The target is a DUF6894 family protein from Brevundimonas.

Target sequence: MPRYFFRLRDGEVIRDEDGEDLADNDAACAVALEVFTETIPSRRETLMGGGDYEVMVTNADNGQVYSVTAQGRRF

Starting antibody Fv, numbered sequentially along each chain: VH: EVQLVQSGAEVKKPGESLKISCQAFGYIFSLHKLEWIRQMPGQGLEWIGLIRVIFGNINYNENFKGQATLSADKSSSTAYLQWSSLKASDTAMYFCARVSSFVKNGEIDIYWGQGTMVTVSS VL: DVVMTQTPLSLPVTPGEPASISCTSGQSLLRSNGKTYLHWYLQKPGQSPKLLIYKVSNRASGVPDRFSGSGSGTDFTLKISRVEAEDVGVYFCSQHGRNSTTFGQGTKLEIK

Here is the predicted structure of the unmutated complex.
């Protein structure tokens, strides 16, 4: 199984150093969305303050696979 | 202020089953590994297994496969250890521990629960 | 399933003197990412283990600088430059793989 690594970013970078063996890129994207969903509530202050939040997936060769981003904007 | 709170001490008879809990506070429960370790009286630490809640995988110490079952409930931020068919030799302190899976700047934090004493006597 | 071996198993010390504990593994702990997930814990009497050193040589938060870790590959050392009475307890090394954790047998440090 290919290995994937997950990274969270909202000013600071939080990395998954172990990675996870997943079936394919589609499986990795699904997990990234689940991580995103689980972590959004803790990013409330960042998002309300106009900051960005990203969950990124890379493969074992450090190639980008998927990214999901949230951004709050005040008008 | 990460805290792991385990269920209370239990006294069991051989052949009975066990289910103990570890409730997590102060962090996103699903993002980190939760491990179970036991310590027989006067002895060292034995790793039982780990669960990676967000990834949905569990790994067991081969010596405890078929006896130990790990699970987690995201909605209550609680991990469980179940043990089938207890023996007197399963008398031990059972710990849960959170091991950082997602880390800042490579820093690792490991937090242990207070332990659950399980006594199995005939 | 990496075997971890600690020596000595019992370590009586005089306060103010140095102490050294060895931990060896049955296979290299160096991961392909260049990191080694070898940790040291202190378990004081009646307490849960507490992290002292992570990734070979990094002191955990609040750990005094008299504690230091070193080593690579299969051989690792915890040193206490000047033992204090509060250092009494059992010291464990551990390796944390991606999918498993193993502990050394423990070293009981006592004041003589």
């Amino acid at each position: 199984m290919p290995r994937y690594f997950f990274r969270l970013r909202d000013g600071e970078v939080i990395r998954d150093e172990d990675g996870e063996d997943l079936a394919d890129n589609d499986a990795a994207c699904a997990v990234a969305l689940e991580v995103f969903t689980e972590t959004i509530p803790s990013r409330r202050e960042t998002l309300m303050g106009g900051g960005d939040y990203e969950v990124m997936v890379t493969n074992a060769d450090n190639g980008q696979v998927y990214s999901v981003t949230a951004q709050g904007r005040r008008f | 202020e990460v805290q792991l709170v385990q269920s209370g001490a239990e006294v069991k008879k051989p052949g009975e089953s066990l289910k103990i809990s570890c409730q997590a506070f102060g962090y996103i429960f699903s993002l980190h590994k939760l491990e179970w370790i036991r310590q027989m009286p006067g002895q060292g630490l034995e790793w039982i297994g780990l669960i990676r809640v967000i990834f949905g995988n569990i790994n067991y110490n081969e010596n405890f496969k078929g006896q130990a079952t790990l699970s987690a409930d995201k909605s209550s931020s609680t991990a469980y250890l179940q043990w089938s068919s207890l023996k007197a030799s399963d008398t031990a302190m059972y710990f849960c521990a959170r091991v950082s899976s997602f880390v800042k700047n490579g820093e690792i934090d490991i937090y242990w629960g207070q332990g659950t004493m399980v006594t199995v006597s005939s | 399933d990496v075997v971890m071996t600690q020596t000595p198993l019992s370590l009586p010390v005089t306060p103010g003197e140095p102490a050294s504990i060895s931990c060896t593994s049955g296979q290299s702990l160096l991961r392909s990412n260049g990191k080694t997930y070898l940790h040291w814990y202190l378990q004081k009497p009646g307490q849960s283990p507490k992290l002292l050193i992570y990734k070979v040589s990094n002191r955990a938060s609040g750990v005094p600088d008299r504690f230091s870790g070193s080593g690579s590959g299969t051989d690792f050392t915890l040193k206490i430059s000047r033992v204090e009475a509060e250092d009494v307890g059992v010291y464990f090394c551990s390796q944390h793989g991606r999918n498993s954790t193993t502990f050394g047998q423990g070293t009981k440090l006592e004041i003589k």

All structures and binding effects described here are predicted by computation rather than measured in a laboratory.

## Round 1: VH N57R/V103T

VH Asn57 in CDR-H2 hydrogen-bonds to target Glu20. VH Val103 in CDR-H3 pairs backbones with target Arg15 and rests against target Glu17. With N57R/V103T, predicted affinity rises, and both substitutions enter the baseline.

Arg57 forms a salt bridge with Glu20, while Thr103 keeps valine's contacts and adds a hydrogen bond to Glu17. VH Ser101 also gains a backbone bond to Glu17, though some contacts elsewhere are lost. Both new side chains plausibly suit this acidic loop, but their contributions cannot be separated.

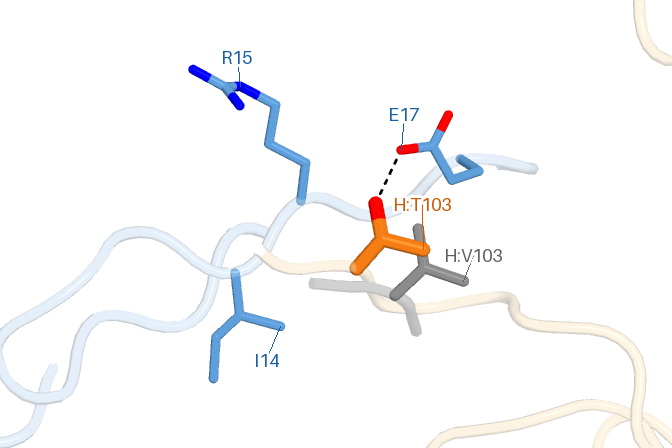
VH V103T, with the old side chain gray, the new one orange, and target Ile14, Arg15 and Glu17 blue. Each close-up shows one of several predicted models, with close polar atoms joined by dashes; the text follows the consensus of the predictions, so the two can differ.

## Round 2: VH F55W

VH Phe55 in CDR-H2 sits against target Phe6, Glu20, Val31 and Val35. Tryptophan is predicted to diminish binding, so the baseline stands. It touches the same residues, leaving the result unexplained, though a larger ring may fit this mostly hydrophobic patch less comfortably.

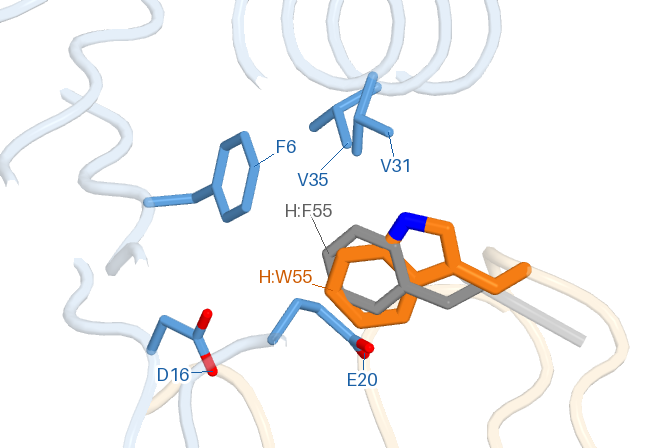
VH F55W beside target Phe6, Asp16, Glu20, Val31 and Val35.

## Round 3: VH R52N

VH Arg52 in CDR-H2 forms salt bridges with target Asp16 and Glu20 and bonds to the target's Gly19 backbone. Predicted affinity falls with asparagine, which is not kept. Asn52 offers only a hydrogen bond to Glu20, and the cost could reflect lost bulk as well as lost charge pairing.

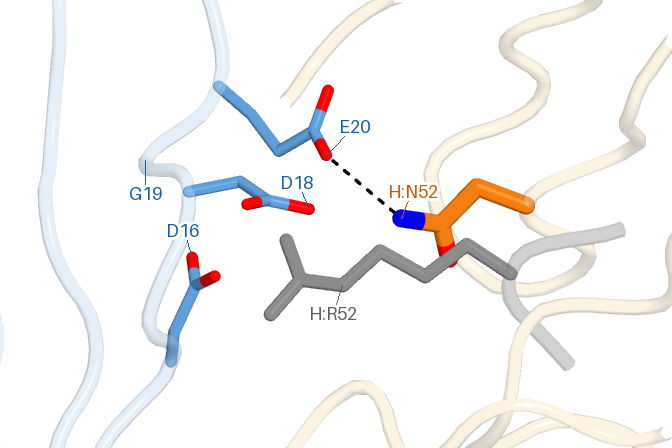
VH R52N near target Asp16, Asp18, Gly19 and Glu20.

## Round 4: VH E107V

VH Glu107 in CDR-H3 has no consistent contact with the target. Valine is predicted to boost binding and joins the baseline.

Val107 has no lasting partner either, although contacts shift elsewhere, including a restored hydrogen bond from VH Ser30 to target Glu38. Removing a negative charge may ease repulsion from this acidic target.

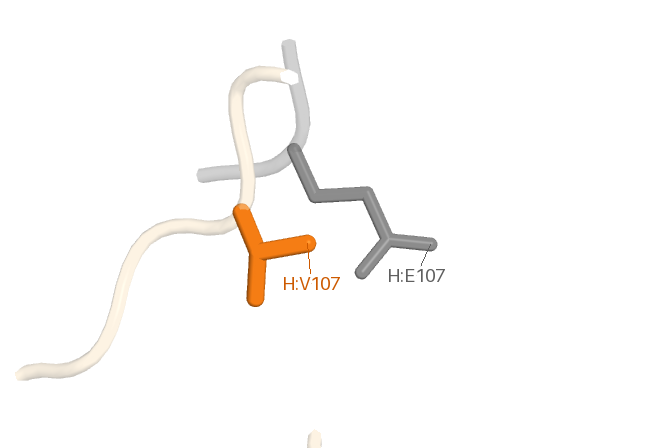
VH E107V, with no target residue close enough to draw.

## Round 5: VH L31F/R57K

VH Leu31 in CDR-H1 leans on target Thr39, and VH Arg57 pairs with target Glu20. Predicted affinity falls with L31F/R57K, and neither is retained. Phe31 additionally reaches target Leu8, while Lys57 touches Glu20 without a salt bridge. Losing that bridge is a plausible cause, but the bulkier ring may contribute.

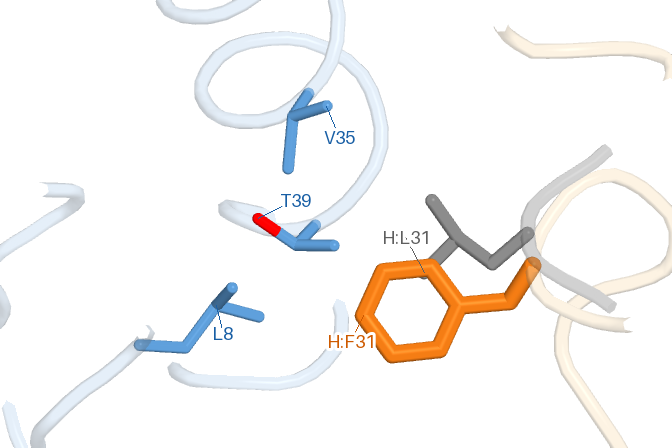
VH L31F beside target Leu8, Val35 and Thr39.

## Round 6: VH D109N

VH Asp109 in CDR-H3 lacks a stable target partner. Asparagine leaves predicted affinity essentially unchanged and is not adopted. It also stays out of the interface, so removing a negative charge does not appear to help everywhere.

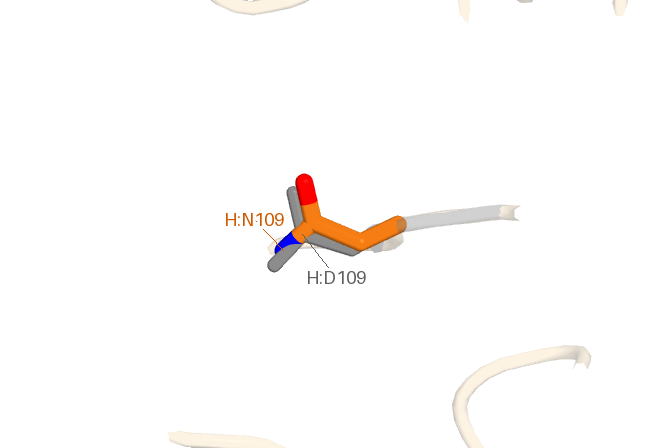
VH D109N, with no target residue within drawing range.

## Round 7: VH I28T/R52F and VL K35N

VH Ile28 in CDR-H1 touches target Thr39, and VH Arg52 engages target Asp16, Gly19 and Glu20. VL Lys35 in CDR-L1 forms a salt bridge with target Glu17. Together the substitutions are predicted to boost binding, and all three carry forward.

Thr28 only grazes target Glu38, Asn35 only brushes Glu17, and Phe52 has no persistent contact. However, VL Asn33 and Tyr37 gain hydrogen bonds to the Glu17 backbone. The target loop may settle better against VL, but no single substitution can take the credit.

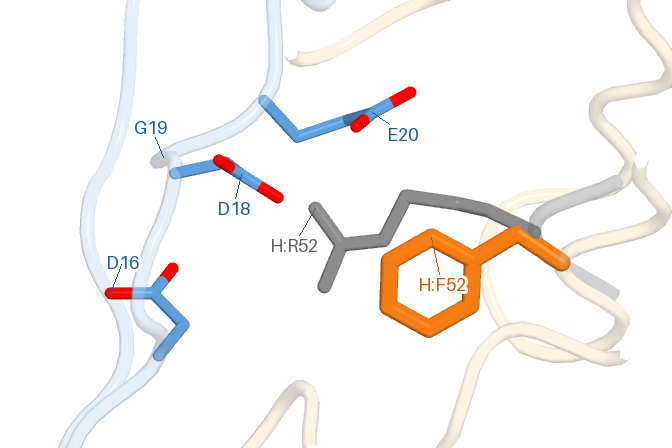
VH R52F near target Asp16, Asp18, Gly19 and Glu20.

## Round 8: VH I108V

VH Ile108 in CDR-H3 lies against target Glu17. Predicted affinity holds about level with valine, and the baseline keeps isoleucine. The shorter side chain loses the contact, which suggests that it contributes little.

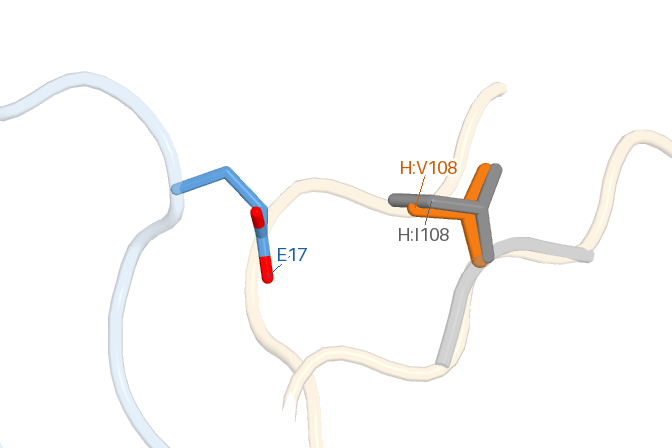
VH I108V near target Glu17.

## Round 9: VL R31Y

VL Arg31 in CDR-L1 forms a salt bridge with target Asp18. Tyrosine makes little difference to predicted binding and is not carried forward. It merely skims Asp18. The bridge may be dispensable because VH Lys33 and VL Arg98 also engage that aspartate.

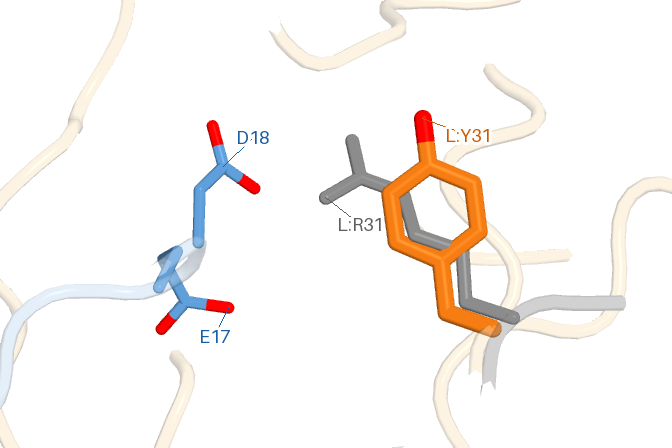
VL R31Y beside target Glu17 and Asp18.

## Round 10: VH I54W/K104F and VL R31H

VH Ile54 in CDR-H2 rests on the target helix at Glu34 and Val35. VH Lys104 in CDR-H3 forms a salt bridge with target Glu12, as VL Arg31 does with target Asp18. Predicted affinity falls sharply, and the set is discarded.

Trp54 spreads across target Val31, Val35 and Glu38, while VH Leu31 loses its contact with Val35. Phe104 and His31 give up their positions' salt bridges. Crowding at the helix is a possible cause, perhaps compounded by the lost charges.

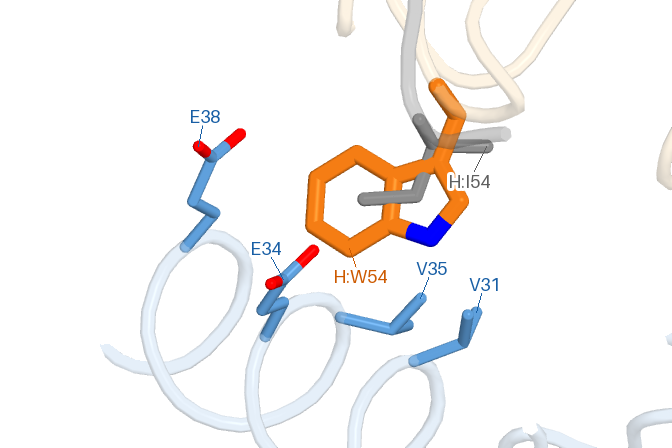
VH I54W against target Val31, Glu34, Val35 and Glu38.

## Round 11: VH F55N/S101A and VL N35V

VH Phe55 covers target Phe6, Glu20 and Val31. VH Ser101 in CDR-H3 pairs backbones with target Glu17, which VL Asn35 lightly touches. The combination is predicted to diminish binding greatly, leaving the baseline in place.

Ala101 preserves the backbone bond, but Val35 is out of contact and VL Asn33 loses its bond to Glu17. Asn55 only hydrogen-bonds to Glu20, making lost hydrophobic packing a likely contributor.

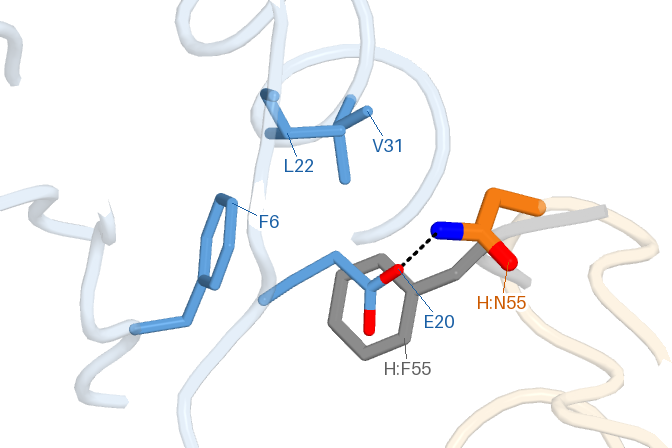
VH F55N beside target Phe6, Glu20, Leu22 and Val31.

## Round 12: VH F55T/S100D and VL K55D

VH Phe55 again starts on its hydrophobic patch. VH Ser100 in CDR-H3 just reaches target Glu17, the salt-bridge partner of VL Lys55 in CDR-L2. Predicted affinity falls steeply, and nothing is kept.

VH Thr55 contacts target Glu20 and Val31 but misses target Phe6. Neither aspartate finds a partner, and VH Ser101 loses its backbone bond. Reduced packing and added negative charge near Glu17 could both be responsible.

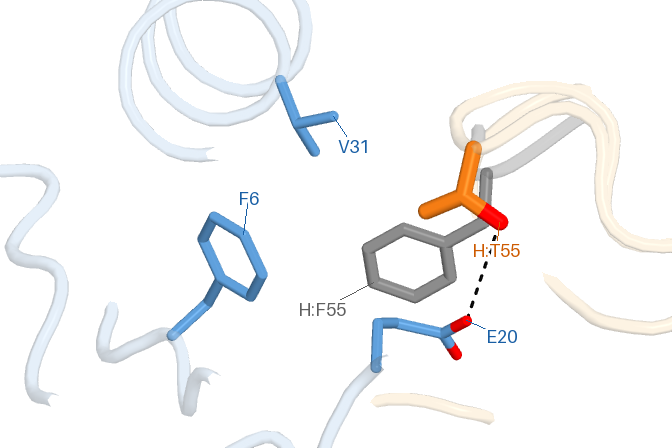
VH F55T beside target Phe6, Glu20 and Val31.

## Round 13: VH I54V/R57T/I108V

VH Ile54 contacts target Glu34 and Val35, VH Arg57 bridges to target Glu20, and VH Ile108 touches target Glu17. Shortening all three is predicted to diminish binding, so the baseline stays.

Val54 scarcely reaches the helix, Thr57 trades the salt bridge for a hydrogen bond, and Val108 loses contact. Since I108V alone is neutral, suspicion falls on the CDR-H2 substitutions.

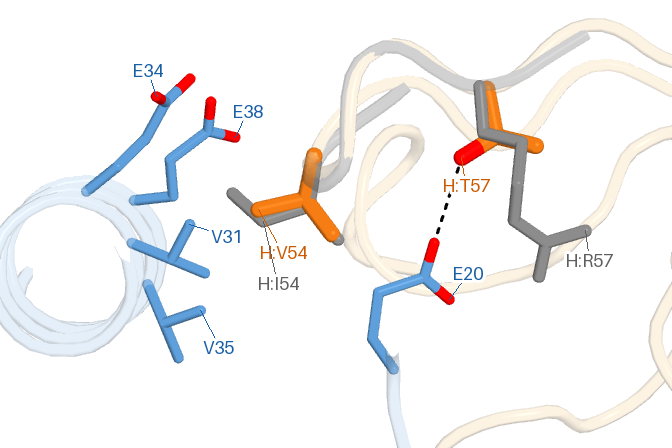
VH I54V/R57T with target Glu20, Val31, Glu34, Val35 and Glu38.

## Round 14: VH R57L/T103I and VL R98P

VH Arg57 pairs with target Glu20, and VH Thr103 bonds to target Arg15 and Glu17. VL Arg98 in CDR-L3, though near the like charge of target Arg3, bridges to target Asp21 and bonds to the target backbone at Asp18 and Gly19. Predicted affinity falls far below the baseline, and the set is dropped.

Leu57 and Pro98 make only glancing contacts. Ile103 keeps the Arg15 backbone bond but loses the hydrogen bond to Glu17. Stripping polar contacts along the target loop probably explains the size of the loss.

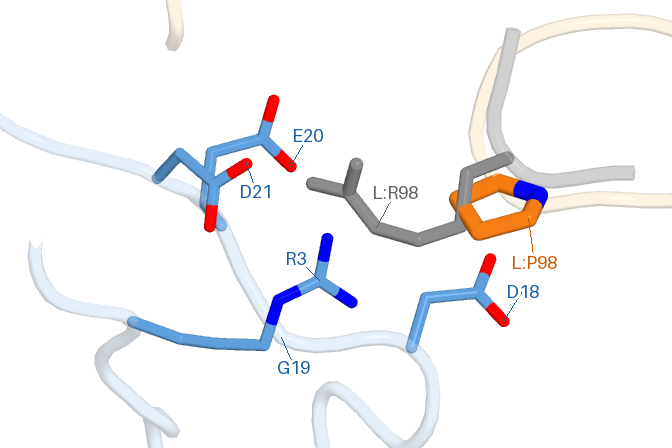
VL R98P near target Arg3, Asp18, Gly19, Glu20 and Asp21.

## Round 15: VH K104L

VH Lys104 lies along target Glu12 and forms a salt bridge with it. Predicted binding is about the same with leucine, which is not adopted. Leu104 keeps the packing without the charge, suggesting that this bridge adds little.

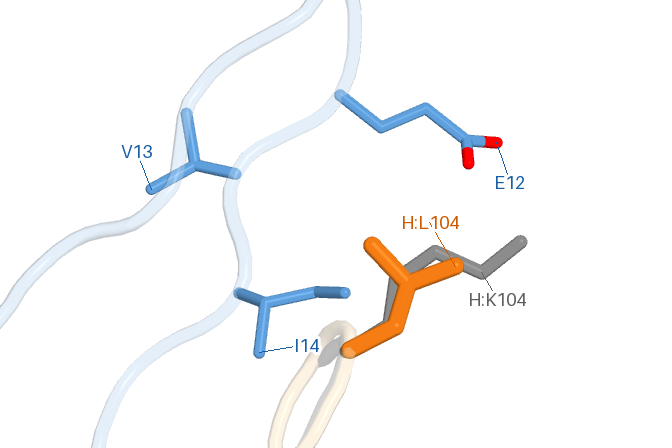
VH K104L beside target Glu12, Val13 and Ile14.

## Round 16: VH R57T/S101G

VH Arg57 bridges to target Glu20, while VH Ser101 pairs backbones with target Glu17. With R57T/S101G, predicted affinity falls and the baseline is retained.

Thr57 makes only a hydrogen bond to Glu20, Gly101 loses the backbone pairing, and VH Lys33 loses its bridge to target Asp18. A more flexible CDR-H3, the missing arginine, or both may be the cause.

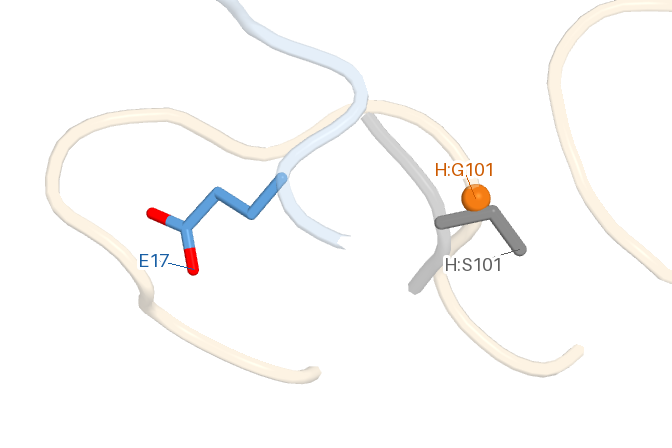
VH S101G near target Glu17.

## The resulting design

The best design is the round 7 baseline, carrying VH I28T/R52F/N57R/V103T/E107V and VL K35N. Its predicted affinity is far above that of the starting Fv, and its interface is modelled with confidence.

Final sequence: VH: EVQLVQSGAEVKKPGESLKISCQAFGYTFSLHKLEWIRQMPGQGLEWIGLIFVIFGRINYNENFKGQATLSADKSSSTAYLQWSSLKASDTAMYFCARVSSFTKNGVIDIYWGQGTMVTVSS VL: DVVMTQTPLSLPVTPGEPASISCTSGQSLLRSNGNTYLHWYLQKPGQSPKLLIYKVSNRASGVPDRFSGSGSGTDFTLKISRVEAEDVGVYFCSQHGRNSTTFGQGTKLEIK

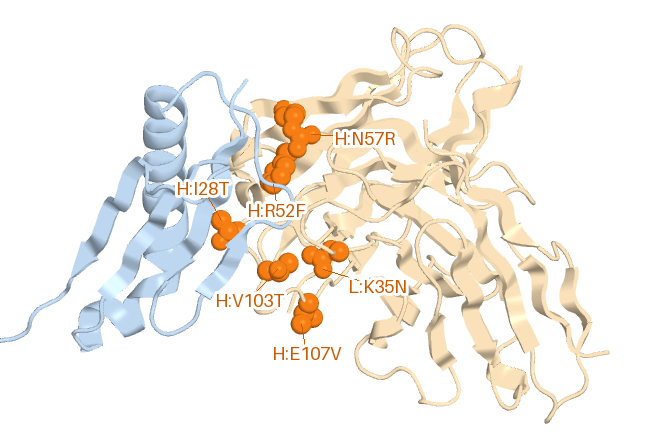
The final complex, with the target pale blue, the binder pale orange, and side chains that differ from the start as orange spheres.

## What the predictions favor

Along the target's acidic Glu17 to Asp21 loop, the predictions favor hydrogen bonds and well-placed positive charges: VH Arg57 at Glu20, VH Thr103 and VL Lys55 at Glu17, and VL Arg98 at Asp21. Every set that replaces one of these lowers predicted affinity, though none isolates it. Backbone pairing from VH Ser101 and Thr103 to target Glu17 and Arg15 also looks worth preserving.

The hydrophobic surface appears to prefer phenylalanine at VH 55, over target Phe6 and Val31, and medium aliphatic side chains at VH 31 and 54, against the helix. VH Phe102 covers target Phe6, Leu8 and Ile14, and VH Lys33 and Lys74 supply further salt bridges, but these three are untested.

Not every salt bridge matters. Those of VL Arg31 and VH Lys104 are individually expendable, and the best design does without VH Arg52 and VL Lys35. The predictions favor valine over glutamate at VH 107. They argue against tryptophan at VH 55 and, from combined substitutions only, against small polar residues there, resizing VH 54, glycine at VH 101, and new acidic side chains near target Glu17.